Scientist: What surface does this minibinder cover on its target, a DUF1569 domain-containing protein?

Target sequence: MESLFDPKGTQDIIERINKLQPTALSQWGKMTVGQMLEHCQGPLKVAFGEIQIKRGLMGLLFGKMAKKTLVSRRPFDHNLPTTKEFIVKHEPEFEKAKAELINSIARFSKGPSTIKNLKHPFFGHMTEKEWDTAQWKHLDHHLRQFGV

Starting binder: MTRAEIKKIFVLVVLEFGLKIDPQAEKEIEEYVDIAAKDLKEEYKKNPNLSKEEVLAVVGKQLLKLLYNIQQRQN

Modelled complex:
């Protein structure tokens, strides 16, 4: 269920994305729905090896402990800061950002071989299962942010 | 870990997140560093043998709040 390598987990996420409207409002935070759709593509691109982000002091000092929380069943806290590399400052076109995110999820869901980078910039080394759980929970968090 | 070391970590991480250290951020950093230093002193009284991970958990809690607050104000 909490897995993009499981067809049910992928179906859940995609169906929720398809419920979004261009006018949807966040329940917390300041992102527009278009910004959220582009923001969610960032961690997928890191896993694909398409974006490289250096591990900073935050990750070096706190990443191992935060990874224990990541792999737990608890949802993410609403009041977490966003790394600068994933901040979306422009306004994406809704249908384009939506299609790009769905395509990235579909690519990732093909399986562990799509993961080209086993090192997360914050959490450190990640197994393929840990990457999978992280992606599912991150998407679930932002979909809940928008009521879906 | 000393207050000076906590402040150094908080300043470096604020800059790592691309946030500005304007006068309000300076004030917030001092406030959250003071809270983290006090919390760490209290945890040390409970357990004089705190592990590095336990020290970082105490300090990291305040760092996350600091980062969120500055980020929300500056973005």
């Amino acid at each position: 269920m909490e897995s993009l390598f499981d067809p049910k987990g992928t179906q859940d996420i995609i169906e929720r994305i398809n419920k979004l409207q261009p006018t949807a409002l966040s329940q917390w935070g300041k992102m527009t729905v278009g910004q959220m759709l582009e923001h969610c593509q960032g961690p997928l691109k890191v896993a694909f090896g398409e974006i490289q982000i250096k591990r900073g002091l935050m990750g070096l000092l706190f990443g191992k402990m935060a990874k224990k929380t990541l792999v737990s069943r608890r949802p993410f806290d609403h009041n977490l800061p966003t790394t600068k590399e994933f901040i979306v400052k422009h306004e994406p076109e809704f249908e384009k950002a939506k299609a790009e995110l769905i395509n990235s999820i579909a690519r990732f869901s093909k399986g562990p071989s799509t993961i080209k980078n086993l090192k997360h910039p914050f959490f450190g080394h990640m197994t393929e299962k840990e990457w999978d759980t992280a992606q599912w929970k991150h998407l679930d968090h932002h979909l809940r942010q928008f009521g879906v | 870990m000393t207050r000076a070391e906590i402040k150094k970590i908080f300043v470096l991480v604020v800059l790592e997140f691309g946030l500005k250290i304007d006068p309000q951020a300076e004030k917030e950093i001092e406030e959250y560093v003071d809270i983290a230093a006090k919390d760490l002193k209290e945890e040390y009284k409970k357990n004089p043998n705190l592990s590095k991970e336990e020290v970082l958990a105490v300090v990291g809690k305040q760092l996350l709040k600091l980062l969120y607050n500055i980020q929300q104000r500056q973005n």

Colleague: Its first and third helices cover a hydrophobic, helical patch made of target Leu57, Met58, Leu61, Phe62 and Met65, along with the target loop from Asn79 to Thr83. All structures and outcomes here come from computation, not from an assay. Each mutant is compared with the baseline, meaning the best design so far.

Scientist: What does the binder swap Q72E do?

Colleague: Binder Gln72, on helix 3, hydrogen-bonds through its backbone to target Lys30. The swap is predicted to be neutral and is not kept. Glutamate retains that bond, which presumably depends little on the side chain.

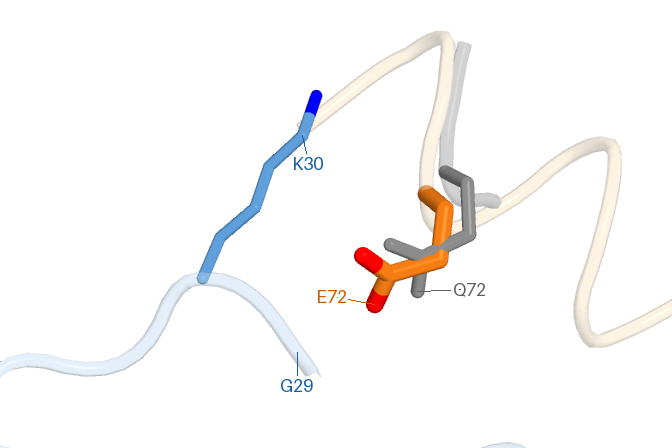
Q72E beside target Gly29 and Lys30, with the old side chain gray, the new one orange and target residues blue. The close-ups each come from a single predicted structure, whose polar contacts are dashed; the description keeps to bonds found in a majority of the models.

Scientist: And F17A, on helix 1?

Colleague: Binder Phe17 rests against target Met58, Pro81, Thr82 and Thr83. Predicted binding is weaker, so phenylalanine stays. Alanine only grazes target Lys84. Binder Glu16 gains a backbone hydrogen bond to that lysine and binder Val59 meets target Phe62, but these apparently cannot replace the lost packing.

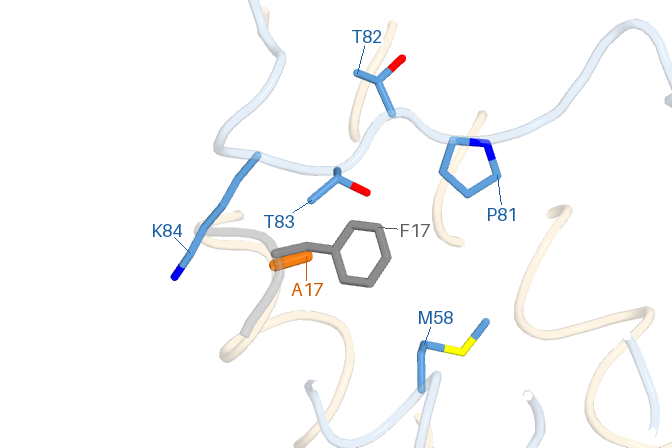
F17A with target Met58, Pro81, Thr82, Thr83 and Lys84.

Scientist: How does L63V fare?

Colleague: Binder Leu63, on helix 3, contacts target Met58 and Phe62. Computed binding is about the same, and the baseline stands. Valine keeps those partners, which may be why it is tolerated. Elsewhere, binder Val59 picks up target Phe62 while binder Ala57 loses target Met65.

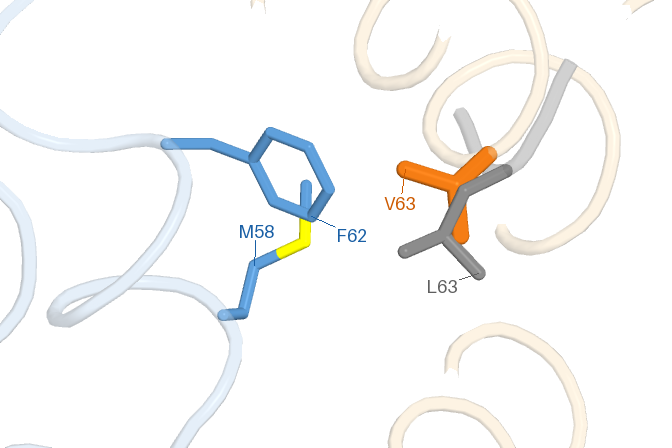
L63V with target Met58 and Phe62.

Scientist: What about F17Q?

Colleague: This again removes the binder ring lying on target Met58 and Pro81 through Thr83. Predicted binding hardly changes, and the swap is not adopted. Glutamine lightly touches target Met58, Thr82, Thr83 and Lys84. The backbone of binder Glu16 again bonds to target Lys84, and binder Tyr68 gains target Pro81. Glutamine's longer reach may preserve coverage that alanine loses.

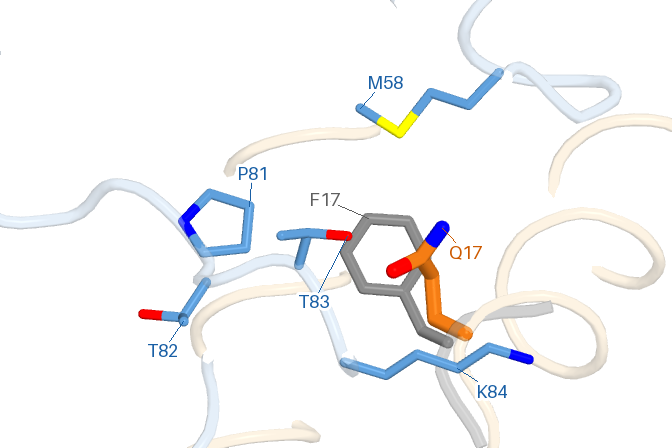
F17Q with target Met58 and Pro81 through Lys84.

Scientist: What happens with Y68H?

Colleague: Binder Tyr68, on helix 3, hydrogen-bonds to target Asn79 and lies against it and Leu80. The mutant is predicted to be neutral, so tyrosine remains. Histidine loses target Leu80 but keeps the Asn79 interactions and adds a bond to that residue's backbone, plausibly an even trade.

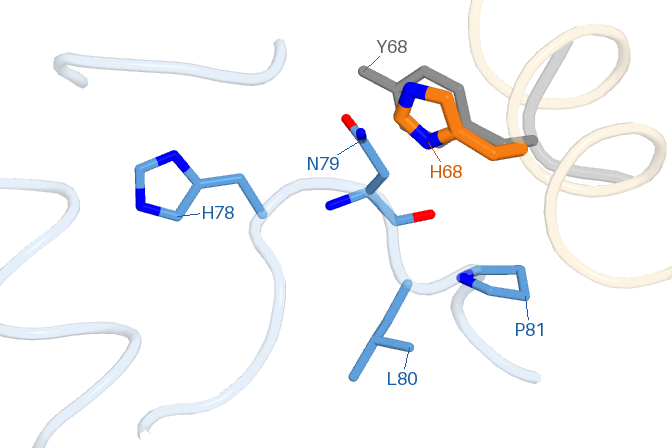
Y68H with target His78, Asn79, Leu80 and Pro81.

Scientist: And E53V?

Colleague: Binder Glu53, early in helix 3, just brushes target Met65. Computed binding holds level, leaving the baseline as it is. Valine's contact is equally faint, so the position seems too peripheral for the loss of charge to matter.

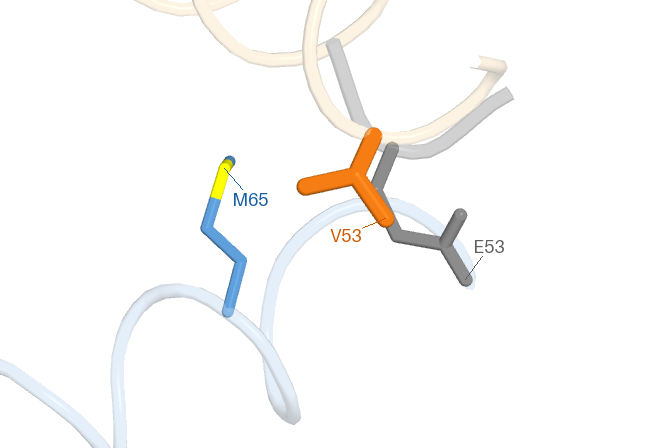
E53V with target Met65.

Scientist: What comes of V13I?

Colleague: Binder Val13, on helix 1, sits against target Leu57 and Met58. Predicted binding is stronger, and this mutant becomes the baseline. Isoleucine keeps those contacts and also reaches target Phe62. Its extra carbon probably fills hydrophobic space while preserving valine's branched shape.

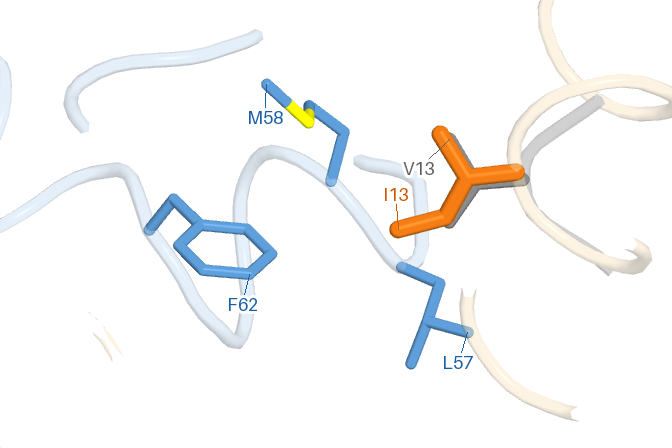
V13I with target Leu57, Met58 and Phe62.

Scientist: How about L67W?

Colleague: Binder Leu67, on helix 3, nestles against target Met58 and Pro81. The swap is predicted to destabilize the complex and is dropped. Tryptophan touches the same residues, but binder Phe17 loses target Pro81 and Thr82, and binder Leu63 loses target Met58. The bulky ring seems to disturb its neighbors' packing.

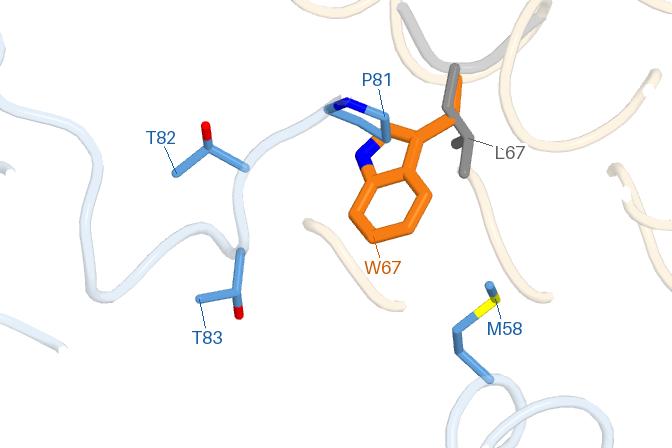
L67W with target Met58, Pro81, Thr82 and Thr83.

Scientist: What does E16L do?

Colleague: Binder Glu16, on helix 1, lies against target Gly56 and Leu57 and hydrogen-bonds to the backbone of Leu57 and Met58. Computed binding goes down sharply, so glutamate stays. The mutant cannot be placed reliably on the target. Leucine's side chain cannot accept hydrogen bonds, so the swap likely removes a polar anchor.

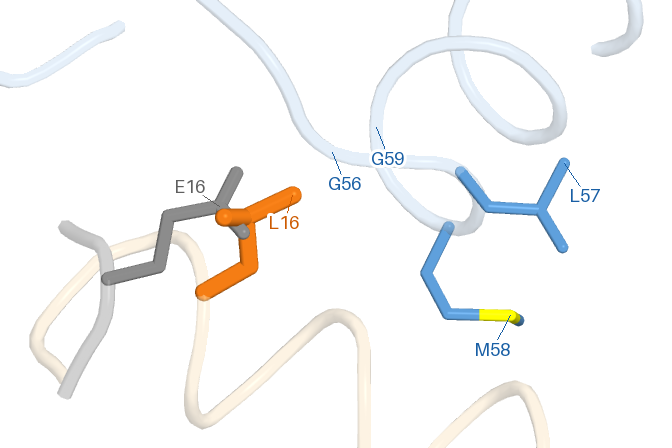
E16L with target Gly56, Leu57, Met58 and Gly59.

Scientist: And I13W?

Colleague: Binder Ile13 contacts target Leu57, Met58 and Phe62. Tryptophan is predicted to be strongly deleterious and is discarded. No dependable bound arrangement emerges, so there are no new contacts to interpret. A reasonable guess is that a space suited to valine or isoleucine cannot hold so large a ring.

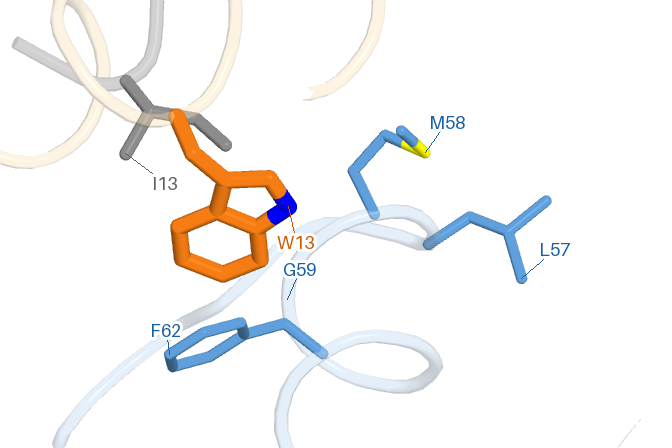
I13W with target Leu57, Met58, Gly59 and Phe62.

Scientist: What about N75Q, at the binder's C-terminus?

Colleague: In the baseline, binder Asn75 only skims target Lys30, Ile87 and Lys89. Predicted binding is essentially unchanged, and asparagine is retained. Glutamine still skims target Lys30 and Ile87, suggesting that this tail contributes little with either amide.

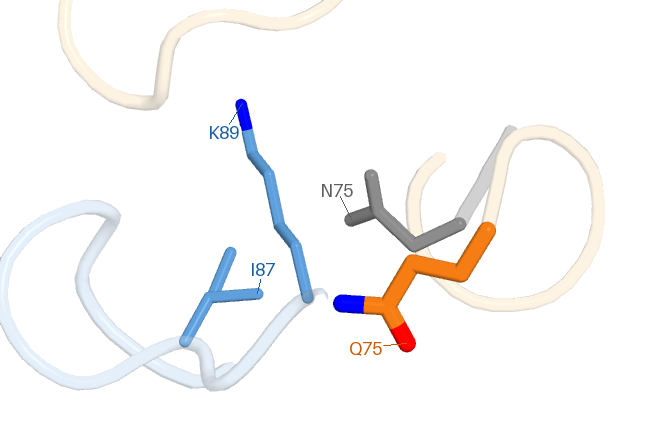
N75Q with target Ile87 and Lys89.

Scientist: How does V59L turn out?

Colleague: Binder Val59, on helix 3, has no consistent contact with the target. Computed binding goes up, so V59L joins V13I in the baseline. Leucine touches target Phe62 lightly, and binder Leu56 now meets target Leu61. With so little direct contact, the benefit may come from the way the helix settles onto the patch.

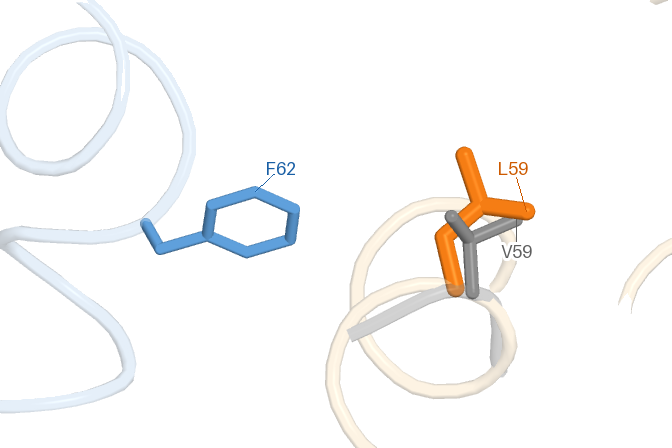
V59L with target Phe62.

Scientist: And G18D?

Colleague: Binder Gly18, in the loop after helix 1, makes glancing contact with target Lys84. The swap is predicted to be neutral and is not carried forward. Aspartate does press against that lysine and form a salt bridge. Perhaps the cost of stripping water from the charges cancels their attraction.

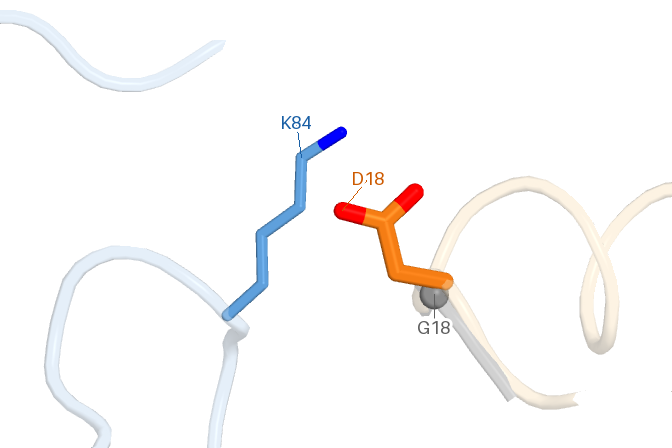
G18D with target Lys84.

Scientist: What happens with E16R?

Colleague: This reverses the charge of binder Glu16, which sits by target Gly56 and bonds to the backbone of Leu57 and Met58. Predicted binding is far weaker, and the baseline stands. The mutant's position on the target is uncertain. Arginine is a hydrogen-bond donor, probably a poor partner for backbone NH groups that need an acceptor.

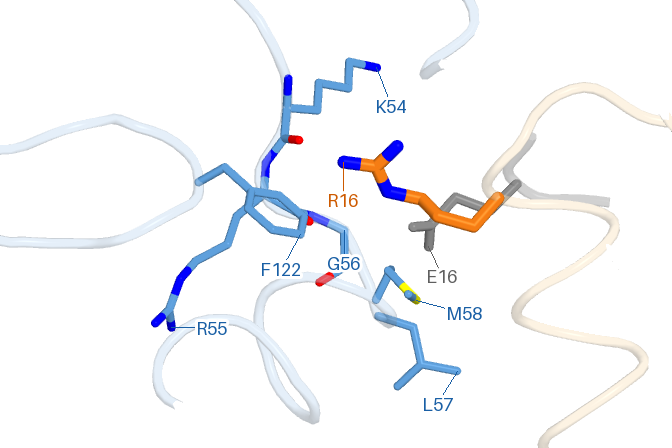
E16R laid onto the baseline's pose, with target Lys54 through Met58 and Phe122.

Scientist: And E16D?

Colleague: The charge is kept, but the binder side chain that reaches target Gly56, Leu57 and Met58 becomes a carbon shorter. That is predicted to destabilize the complex greatly, so glutamate remains. Aspartate still touches target Leu57 and bonds to its backbone, but loses the Met58 bond and the Gly56 contact. Taken with leucine and arginine, this suggests the site needs both an acceptor and enough length to place it.

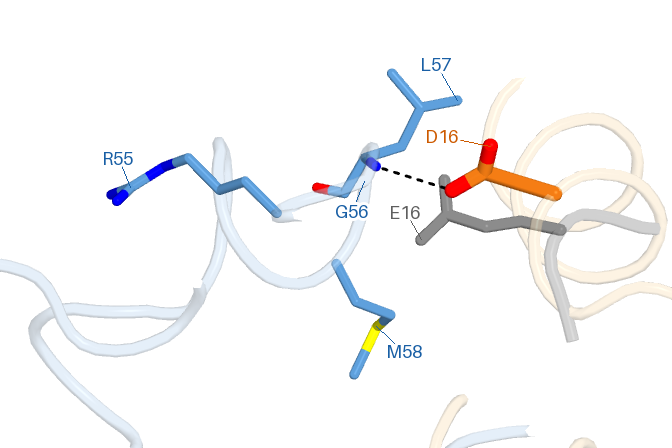
E16D with target Arg55, Gly56, Leu57 and Met58.

Scientist: What does G60Y do?

Colleague: Binder Gly60, on helix 3, scarcely reaches target Phe62. The swap is predicted to be beneficial and enters the baseline. Tyrosine spreads across target Met58, Phe62, Met65 and Ala66, and binder Leu59 now sits more firmly on target Phe62. The ring likely covers hydrophobic surface that glycine leaves open, and replacing glycine may also steady the helix.

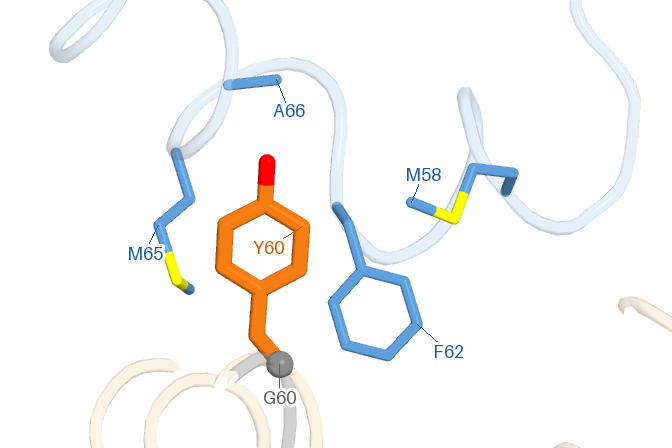
G60Y with target Met58, Phe62, Met65 and Ala66.

Scientist: How about Q72I?

Colleague: Binder Gln72 still has its backbone hydrogen bond to target Lys30. Computed binding stays about level, so glutamine is kept. Isoleucine preserves the bond and adds contact with target Gly29 and Lys30. As with glutamate, the side chain's identity appears to matter little at this edge.

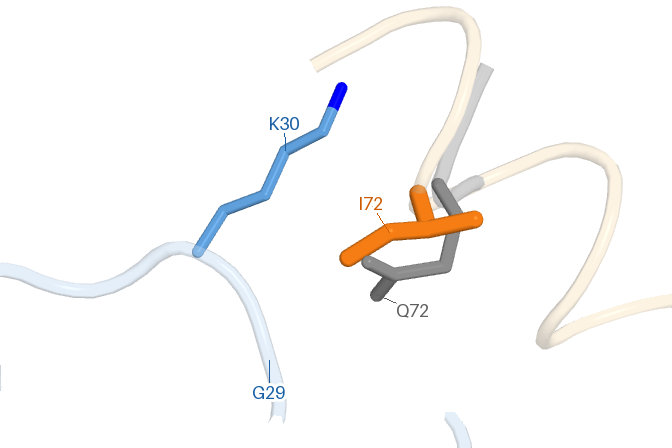
Q72I with target Gly29 and Lys30.

Scientist: And F17V?

Colleague: In the current baseline, binder Phe17 lies on target Met58, Thr82 and Thr83. Computed binding goes down, and the swap is dropped. Like alanine, valine merely grazes target Lys84, while the backbone of binder Glu16 bonds to that lysine. Since polar glutamine is tolerated on the starting design, reach seems to count for more here than hydrophobicity alone.

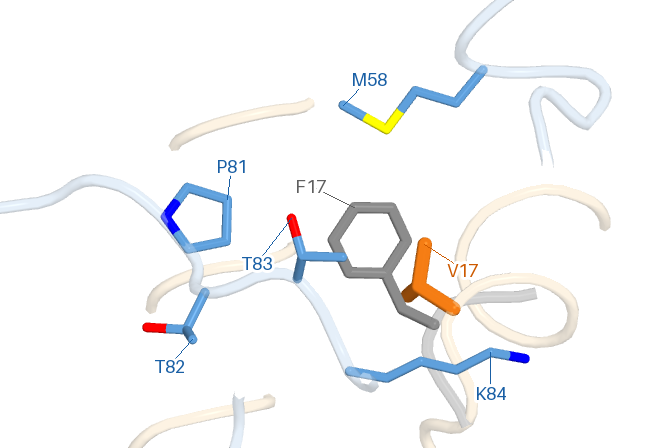
F17V with target Met58 and Pro81 through Lys84.

Scientist: Which design comes out best overall?

Colleague: The one carrying V13I/V59L/G60Y. Its predicted binding is far stronger than the starting design's, and its interface is modelled with confidence.

Final binder: MTRAEIKKIFVLIVLEFGLKIDPQAEKEIEEYVDIAAKDLKEEYKKNPNLSKEEVLAVLYKQLLKLLYNIQQRQN

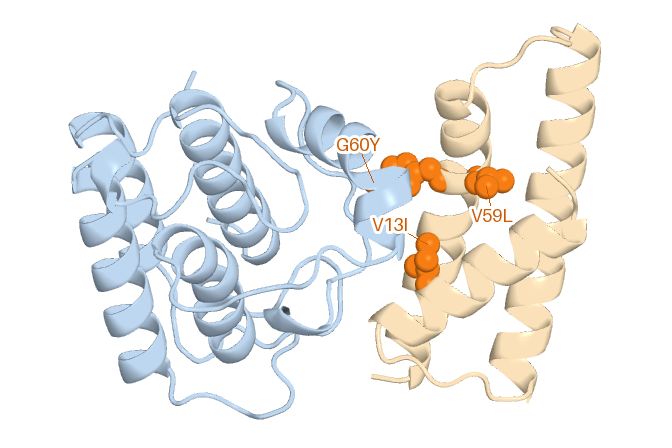
The whole final complex, with the target pale blue, the binder pale orange and the side chains of V13I/V59L/G60Y as orange spheres.

Scientist: So what does this target want from a binder?

Colleague: The predictions favor close hydrophobic coverage of the patch around target Met58 and Phe62. On the binder, that means a medium, branched side chain like Ile13, leucine at 59 and a broad ring like Tyr60, surrounded by Leu56, Leu63 and Leu67. They also strongly favor binder Glu16, whose carboxylate reaches the backbone of target Leu57 and Met58, and a side chain at binder position 17 long enough to span target Met58, Thr82 and Thr83, as phenylalanine does.

They disfavor shortening binder Glu16 or removing its acceptor, short side chains at 17, and tryptophan at the already packed positions 13 and 67. The swaps at binder positions 18, 53, 68, 72 and 75 leave predicted binding about the same, even when they add a salt bridge or hydrogen bond. The predicted gains come from adding bulk where the hydrophobic patch appears to have room for it.